User: The target is a FabA-like domain protein from Paenibacillaceae, and the binder is a 94-residue minibinder.

Target sequence: MSHNPDAGRSRSPDEIAALLPHQYPFRFVDEVTRYEPGQRLEARFRPELLRPMYGYAQTVPSTVMIEGLAQAAVLFVQLETKPLAPGEIPLLGKAEASVRREASWREPLLYDIRPIRMTCSQAILSGTMSGADGGVLATATLCVAVAEGAGDERSGP

Starting binder: SDQKVKATYRFPPKPKNGVLILIGIKEEGDNNVAIANVFRNKKLIKEVEIPVAPLSEKIEDPEIDAWVEEEDGVDYLIVEVRYNGKLKTYRVKL

This is the structural model for those sequences.
Amino acid sequence: MSHNPDAGRSRSPDEIAALLPHQYPFRFVDEVTRYEPGQRLEARFRPELLRPMYGYAQTVPSTVMIEGLAQAAVLFVQLETKPLAPGEIPLLGKAEASVRREASWREPLLYDIRPIRMTCSQAILSGTMSGADGGVLATATLCVAVAEGAGDERSGP
Amino acid sequence: SDQKVKATYRFPPKPKNGVLILIGIKEEGDNNVAIANVFRNKKLIKEVEIPVAPLSEKIEDPEIDAWVEEEDGVDYLIVEVRYNGKLKTYRVKL
């Protein structure tokens, strides 16, 4: 049962900014290229545009790659669910990933997010990051939850 | 090379005093290694790797926290790793 009548429509950076709280330069999803409600979300990230912010790093750090998969996973959850109540925020509670190599800054990255299990307060998703040639760079299992206390600045990880 | 990485994030990661930290634990060589990427004023300023435990000591459901403390004009990254009923704290000069 889908809540999104726009299934299949690609989403631009401005539309993604409306769905994610992340701001430049910490937003690692540039476009949602495919969304099939209940089934999957495909998205794209072009790390080259962020390279000046990453100075001496020779490749996209693995932590950034995992965060990108997490952001894509949150986009899927946000598209699947009702708008959050005031004070609710989505949280990545945990990620477990296998990174085969760090991405080069020049290659576009493709995310493929699929649900494993979804409830009203929690989602477990699988994610795959591929390079431009279709080679898999990383896979992950991601747990996304909704937490009370939006804007809590005191929270650690 | 393939690396298994476990991470715990507070979402959304928000800069605090201009500093944002992305953290995780990976398996590397014979060790479980805490990793951190530290951003200040929207730029990556440091990549940190800290051996936490030998790989033979299986870490289950680790929790990581990290923040910056200033002392005598010098900034330090503080990393806490909790696993198997243990708490380890590390301090790295930035």
């Amino acid at each position: 049962m889908s809540h999104n009548p726009d299934a299949g429509r690609s989403r631009s950076p401005d539309e993604i900014a409306a769905l994610l709280p992340h701001q430049y330069p910490f937003r690692f999803v540039d476009e949602v290229t495919r969304y099939e409600p209940g089934q999957r979300l495909e998205a794209r990230f072009r790390p080259e545009l962020l390279r000046p912010m990453y100075g001496y790093a020779q490749t996209v750090p693995s932590t950034v790659m995992i965060e990108g998969l997490a952001q894509a996973a949150v986009l899927f959850v946000q598209l699947e669910t009702k708008p959050l109540a005031p004070g609710e925020i989505p949280l990545l509670g945990k990620a477990e990933a296998s990174v085969r190599r760090e991405a080069s800054w020049r290659e576009p990255l493709l995310y493929d997010i699929r649900p494993i299990r979804m409830t009203c307060s929690q989602a477990i998703l699988s994610g795959t990051m591929s390079g431009a040639d279709g080679g898999v760079l990383a896979t992950a299992t991601l747990c996304v939850a909704v937490a009370e206390g939006a804007g809590d600045e005191r929270s650690g990880p | 090379s393939d690396q298994k990485v476990k991470a715990t994030y507070r979402f959304p990661p928000k800069p605090k005093n201009g500093v944002l930290i992305l953290i995780g634990i990976k398996e590397e060589g014979d060790n479980n290694v805490a990793i951190a990427n530290v951003f200040r004023n929207k730029k990556l300023i440091k990549e940190v790797e800290i051996p936490v435990a030998p790989l033979s000591e299986k870490i289950e459901d680790p929790e990581i926290d990290a923040w910056v403390e200033e002392e005598d004009g010098v900034d330090y990254l503080i990393v806490e790793v909790r696993y198997n009923g243990k708490l380890k704290t590390y301090r790295v000069k930035l």

Where do they meet?

Model: The binder's first strand pairs with the target strand around A95 to V99. Its other strands cover the target helix bearing T63, V64 and E67 and a neighboring patch with F26, M53, Y54 and Y56. All structures and binding outcomes here are computed, not measured. Each design is made from and compared with the template, the best binder so far.

User: What does I35V/F39I do to the strength of the complex?

Model: It is predicted to weaken it. On binder strand 3, V35 still rests against target T63, but I39 reaches only target F26, whereas F39 also meets Y54. Two backbone hydrogen bonds to target Y56 disappear too. Losing a ring that spans two aromatic residues is a plausible cause, though neither mutation is isolated.

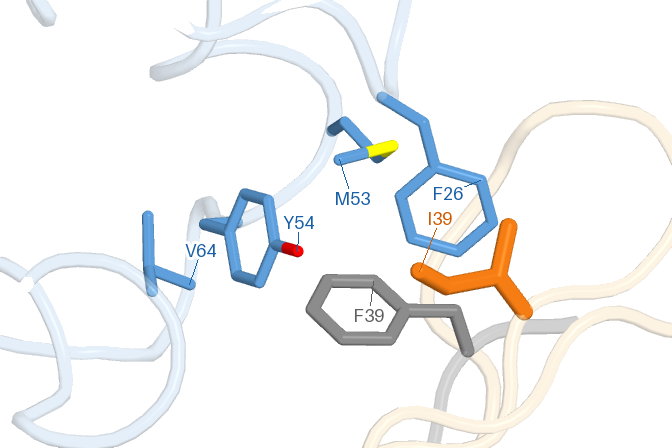
Binder F39I, with the old side chain gray, the new one orange, and target F26, M53, Y54 and V64 blue. Here and below, any dashes link polar atoms that lie close in one sampled model; some don't hold up in repeat predictions, and the text doesn't count them.

User: True or false: compared with the template, F11D/D61N changes binding very little.

Model: False; predicted binding deteriorates. Binder loop residue F11 nestles among target H22, V74, P90, L91 and L92, a largely nonpolar group, while aspartate only grazes L91. In another binder loop, N61 replaces a salt bridge to target K94 with a hydrogen bond. Either change could contribute.

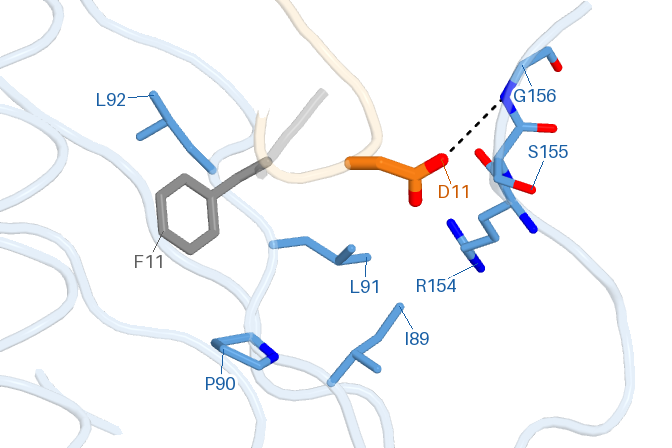
Binder F11D beside target I89, P90, L91 and L92.

User: Does F39V/I64F improve recognition of the target?

Model: No, modelled recognition worsens. Binder V39 keeps target F26 but loses Y54, as isoleucine does, and the same two hydrogen bonds to target Y56 go. Position 64, on binder strand 5, has no consistent target contact with either side chain, so suspicion falls mainly on the missing ring at 39.

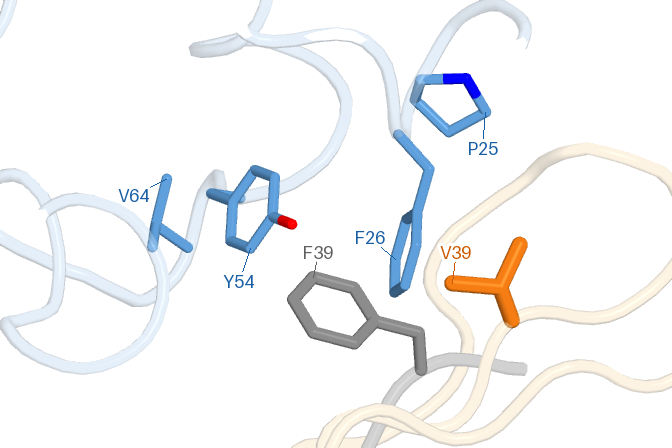
Binder F39V with target P25, F26, Y54 and V64.

User: In short, what is the expected effect of R10V/F11H?

Model: Little effect on binding is expected, so the template stays. In the binder loop, V10 gives up only glancing contact with target L91 and L92. H11 leaves the phenylalanine's nonpolar site and instead lies against target E67, forming a hydrogen bond that may offset the loss.

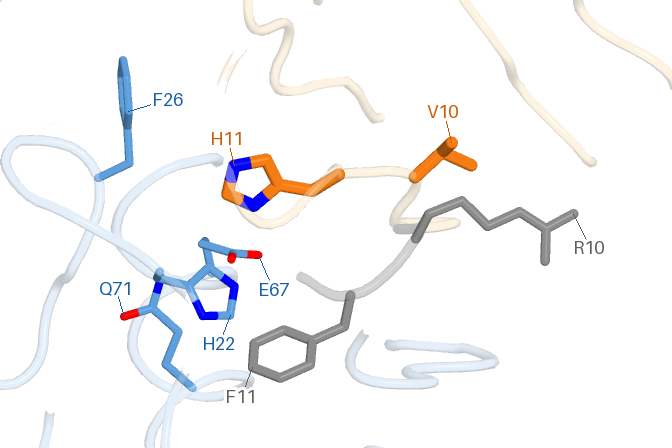
Binder R10V/F11H, with the old binder laid onto the new pose, near target H22, F26, E67 and Q71.

User: Does L22E/D65R make the binder less effective?

Model: Yes, far less effective in the prediction, which finds no reliable bound arrangement. L22, on binder strand 2, normally covers target T63 and V64. Glutamate would probably bury a negative charge there, close to target E67. Binder D65, on strand 5, has no regular target contact, but an indirect cost from arginine remains possible.

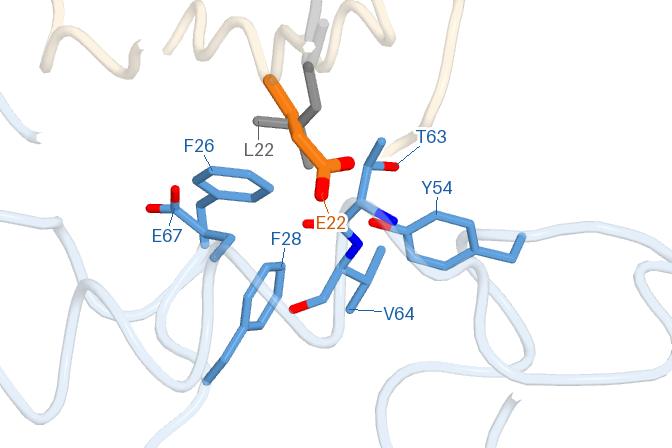
Binder L22E with target F26, F28, T63, V64 and E67.

User: What does V5A do to the strength of the complex?

Model: It greatly weakens the predicted complex, leaving the binder's placement uncertain. V5, on binder strand 1, presses against target I66 while its backbone pairs with target A97. Alanine can make the same backbone bond, but it offers less nonpolar surface and favors strands less, which could undermine the pairing.

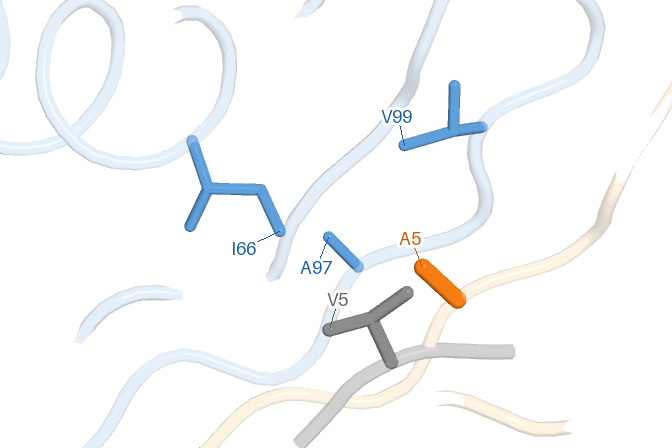
Binder V5A with target I66, A97 and V99.

User: True or false: R10P/F11D leaves binding much as it is.

Model: False; computed binding deteriorates. Binder P10 brushes target L91 and L92 much as arginine does, while D11 again forfeits the phenylalanine's broad packing. That loss may matter, but proline also restricts the loop's backbone, and the two effects cannot be separated.

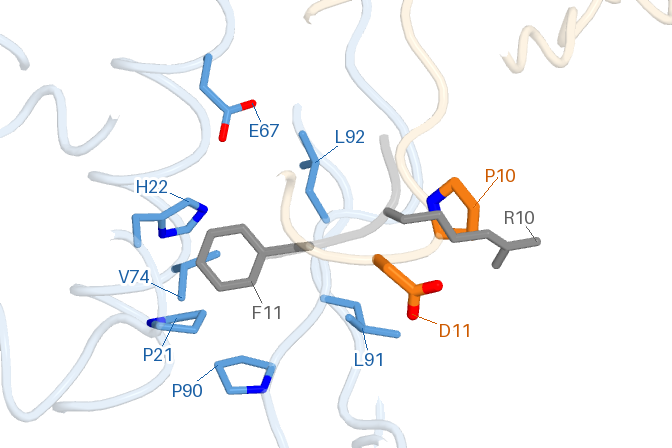
Binder R10P/F11D with target H22, V74, P90, L91 and L92.

User: Does D61T confer improved recognition?

Model: No, predicted recognition worsens sharply, and no dependable pose emerges. Threonine removes the charge that lets binder D61 form a salt bridge with target K94. The earlier design with neutral N61 keeps a pose and a hydrogen bond, however, so threonine's branched shape may also suit this loop poorly.

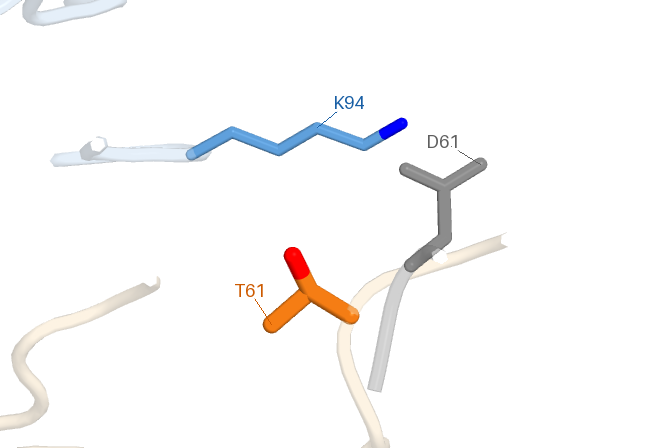
Binder D61T beside target K94.

User: What effect is P12D expected to have?

Model: Essentially none on predicted binding, and it is not kept. Binder loop residue P12 touches target P21, H22 and I89, whereas aspartate finds no lasting partner. Those proline contacts appear dispensable.

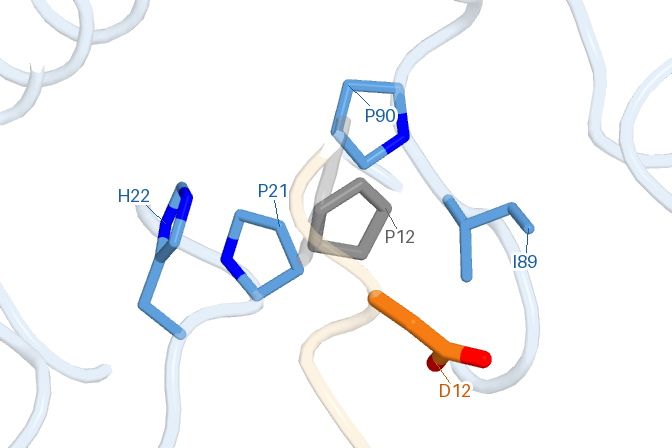
Binder P12D with target P21, H22, I89 and P90.

User: Does R10V alone render the binder less effective?

Model: No; it is predicted to be about equally effective, and the start remains the template. Binder R10 only skims target L91 and L92, and valine skims L92, so this loop position seems to have little to lose.

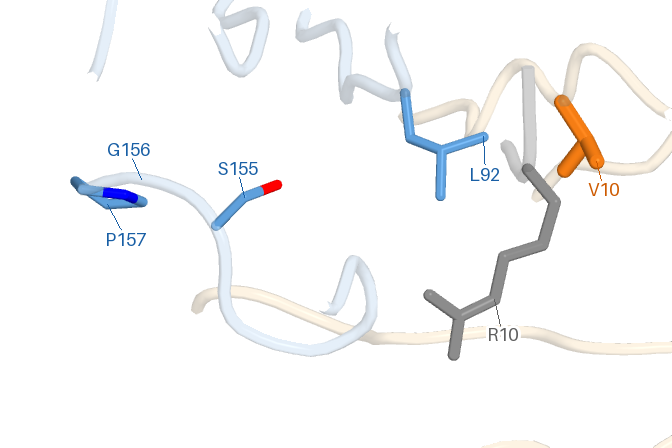
Binder R10V with target L92, S155, G156 and P157.

User: How does D2F/L22T affect the strength of the complex?

Model: It is predicted to weaken it severely, with no trustworthy placement of the binder. In the template, D2 near the binder's N terminus lies against target R100, and L22 against target T63 and V64. Phenylalanine removes a charge complementary to arginine, while threonine is shorter and more polar than leucine. Either or both may be responsible.

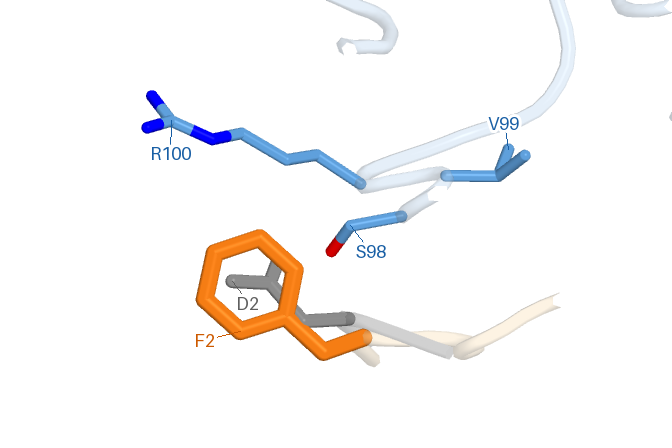
Binder D2F with target S98, V99 and R100.

User: True or false: V5I changes binding very little.

Model: False; predicted binding improves, and this design becomes the template. Binder I5 retains both the packing against target I66 and the backbone bond to A97, while neighboring binder K4 gains contact with target S98. Isoleucine keeps valine's strand-friendly branching, and its extra carbon probably fills the space better. That fits the order at this position: alanine, then valine, then isoleucine.

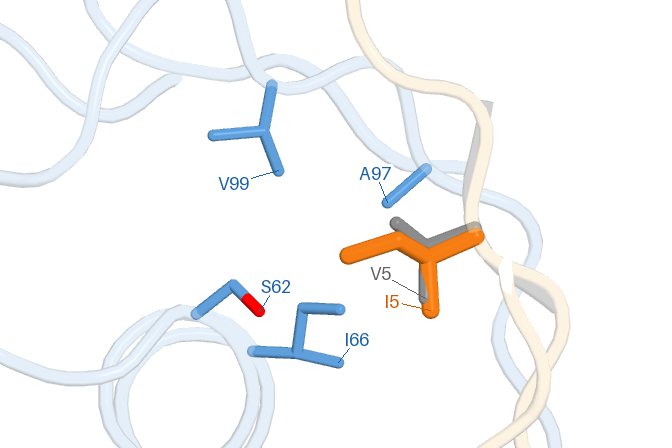
Binder V5I with target S62, I66, A97 and V99.

User: Does P13A improve recognition of the target?

Model: No, recognition is modelled as worse than with the V5I template. Binder P13 leans on target H22, whereas alanine makes a backbone hydrogen bond to it. Binder K4 and L44 also lose their respective contacts with target S98 and Y54. Proline's rigidity may help position this loop.

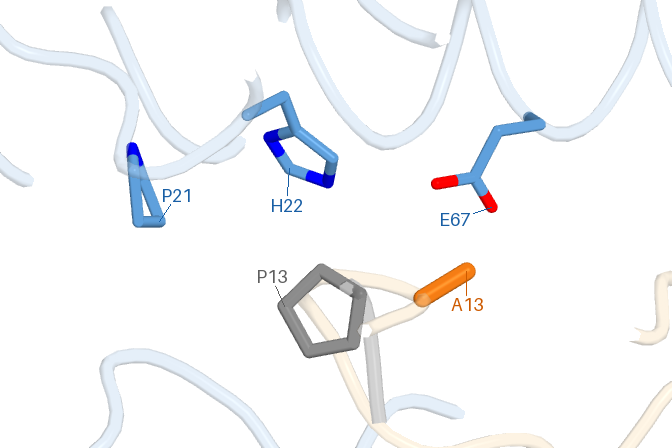
Binder P13A with target P21, H22 and E67.

User: Briefly, what is the expected effect of F11D/K43F?

Model: It is expected to enhance binding, and both mutations join V5I in the template. On binder strand 4, K43 hardly reaches target M53, but phenylalanine settles against it, a favorable pairing of aromatic ring and methionine. Binder F11 already lacks a stable contact in the V5I template, and D11 has none either, which may explain why aspartate is tolerated here. K43F is the likelier source of the gain, but no design tests it alone.

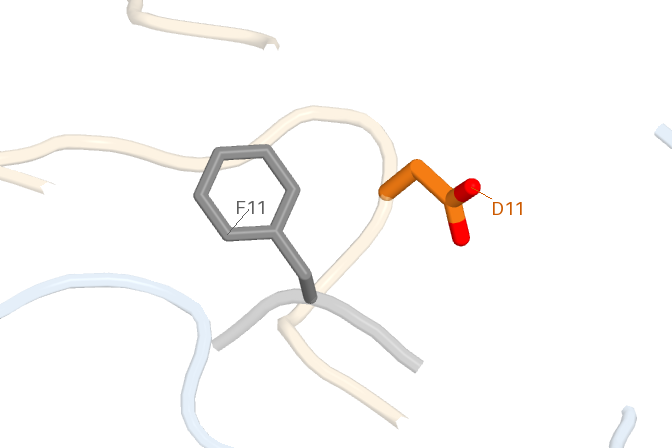
Binder F11D, with the old binder laid onto the new pose and no target residue close enough to draw.

User: Does I5V/F39K make the binder less effective?

Model: Yes, predicted binding is much poorer. Binder V5 keeps its contacts with target I66 and A97 but reverses an earlier gain. K39 trades target F26 and Y54 for P25 and M53, and binder K42 and F43 lose their hold on those latter residues. Lysine seems ill suited to the aromatic patch, although the reversion probably shares the cost.

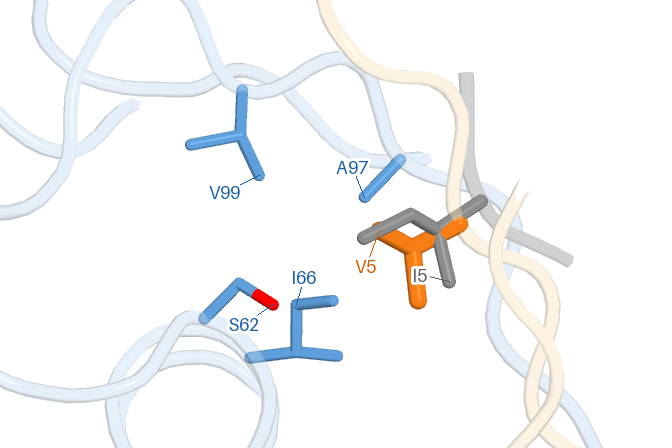
Binder I5V with target S62, I66, A97 and V99.

User: What does I5V/Y9S do to the strength of the complex?

Model: It weakens the modelled complex greatly. Binder V5 again keeps isoleucine's partners with a smaller side chain. Further along strand 1, Y9 lies across target L92 and G93 and forms a backbone hydrogen bond with G93, while serine scarcely reaches either. Glycine leaves room for a ring, so tyrosine may secure this end of the pairing, though its share is not isolated.

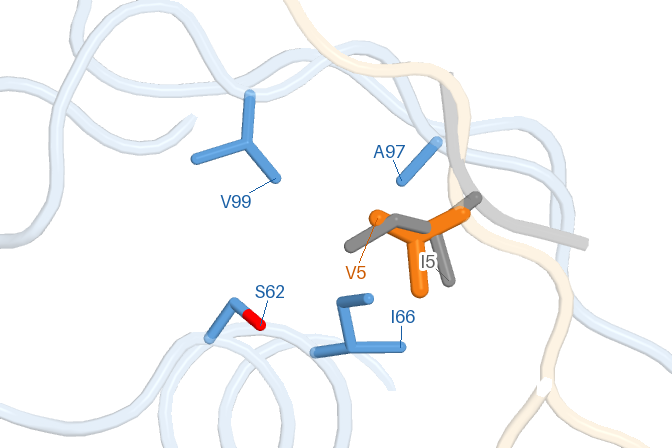
Binder I5V beside target S62, I66, A97 and V99.

User: Which design is best overall?

Model: The one carrying V5I/F11D/K43F, whose predicted binding is far better than the start's, with a confidently modelled interface.

Final binder: SDQKIKATYRDPPKPKNGVLILIGIKEEGDNNVAIANVFRNKFLIKEVEIPVAPLSEKIEDPEIDAWVEEEDGVDYLIVEVRYNGKLKTYRVKL

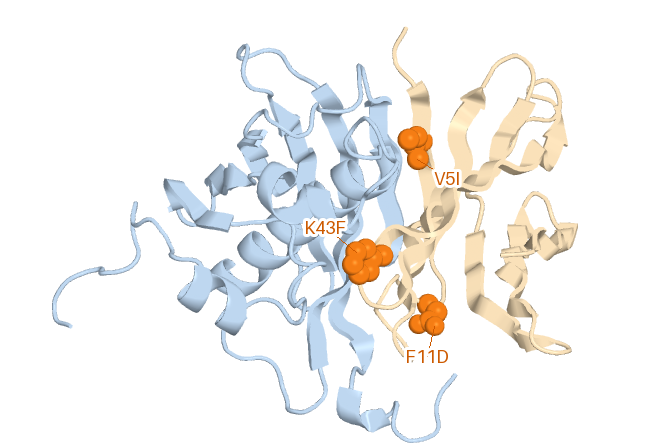
The whole final complex, with the target pale blue, the binder pale orange, and side chains that differ from the start as orange spheres.

User: What does this target want from a binder?

Model: The predictions favor a binder strand that pairs through positions 3, 5, 7 and 9 with the backbone of target V99, A97, A95 and G93. Position 5 does best with isoleucine against target I66, and position 9 appears to want a large ring. Single mutations also support aspartate at binder 61, opposite target K94, and proline at binder 13.

Paired mutations give less certain support for leucine at binder 22 over target T63 and V64, phenylalanine at 39 spanning target F26 and Y54, and phenylalanine at 43 on target M53. Binder positions 10 and 12 tolerate some change, while the needs of 11 seem to depend on the rest of the design.

The predictions argue against alanine at binder 5 or 13 and threonine at 61, and more tentatively against a small residue at 9, a polar or charged one at 22, and losing the aromatic ring at 39.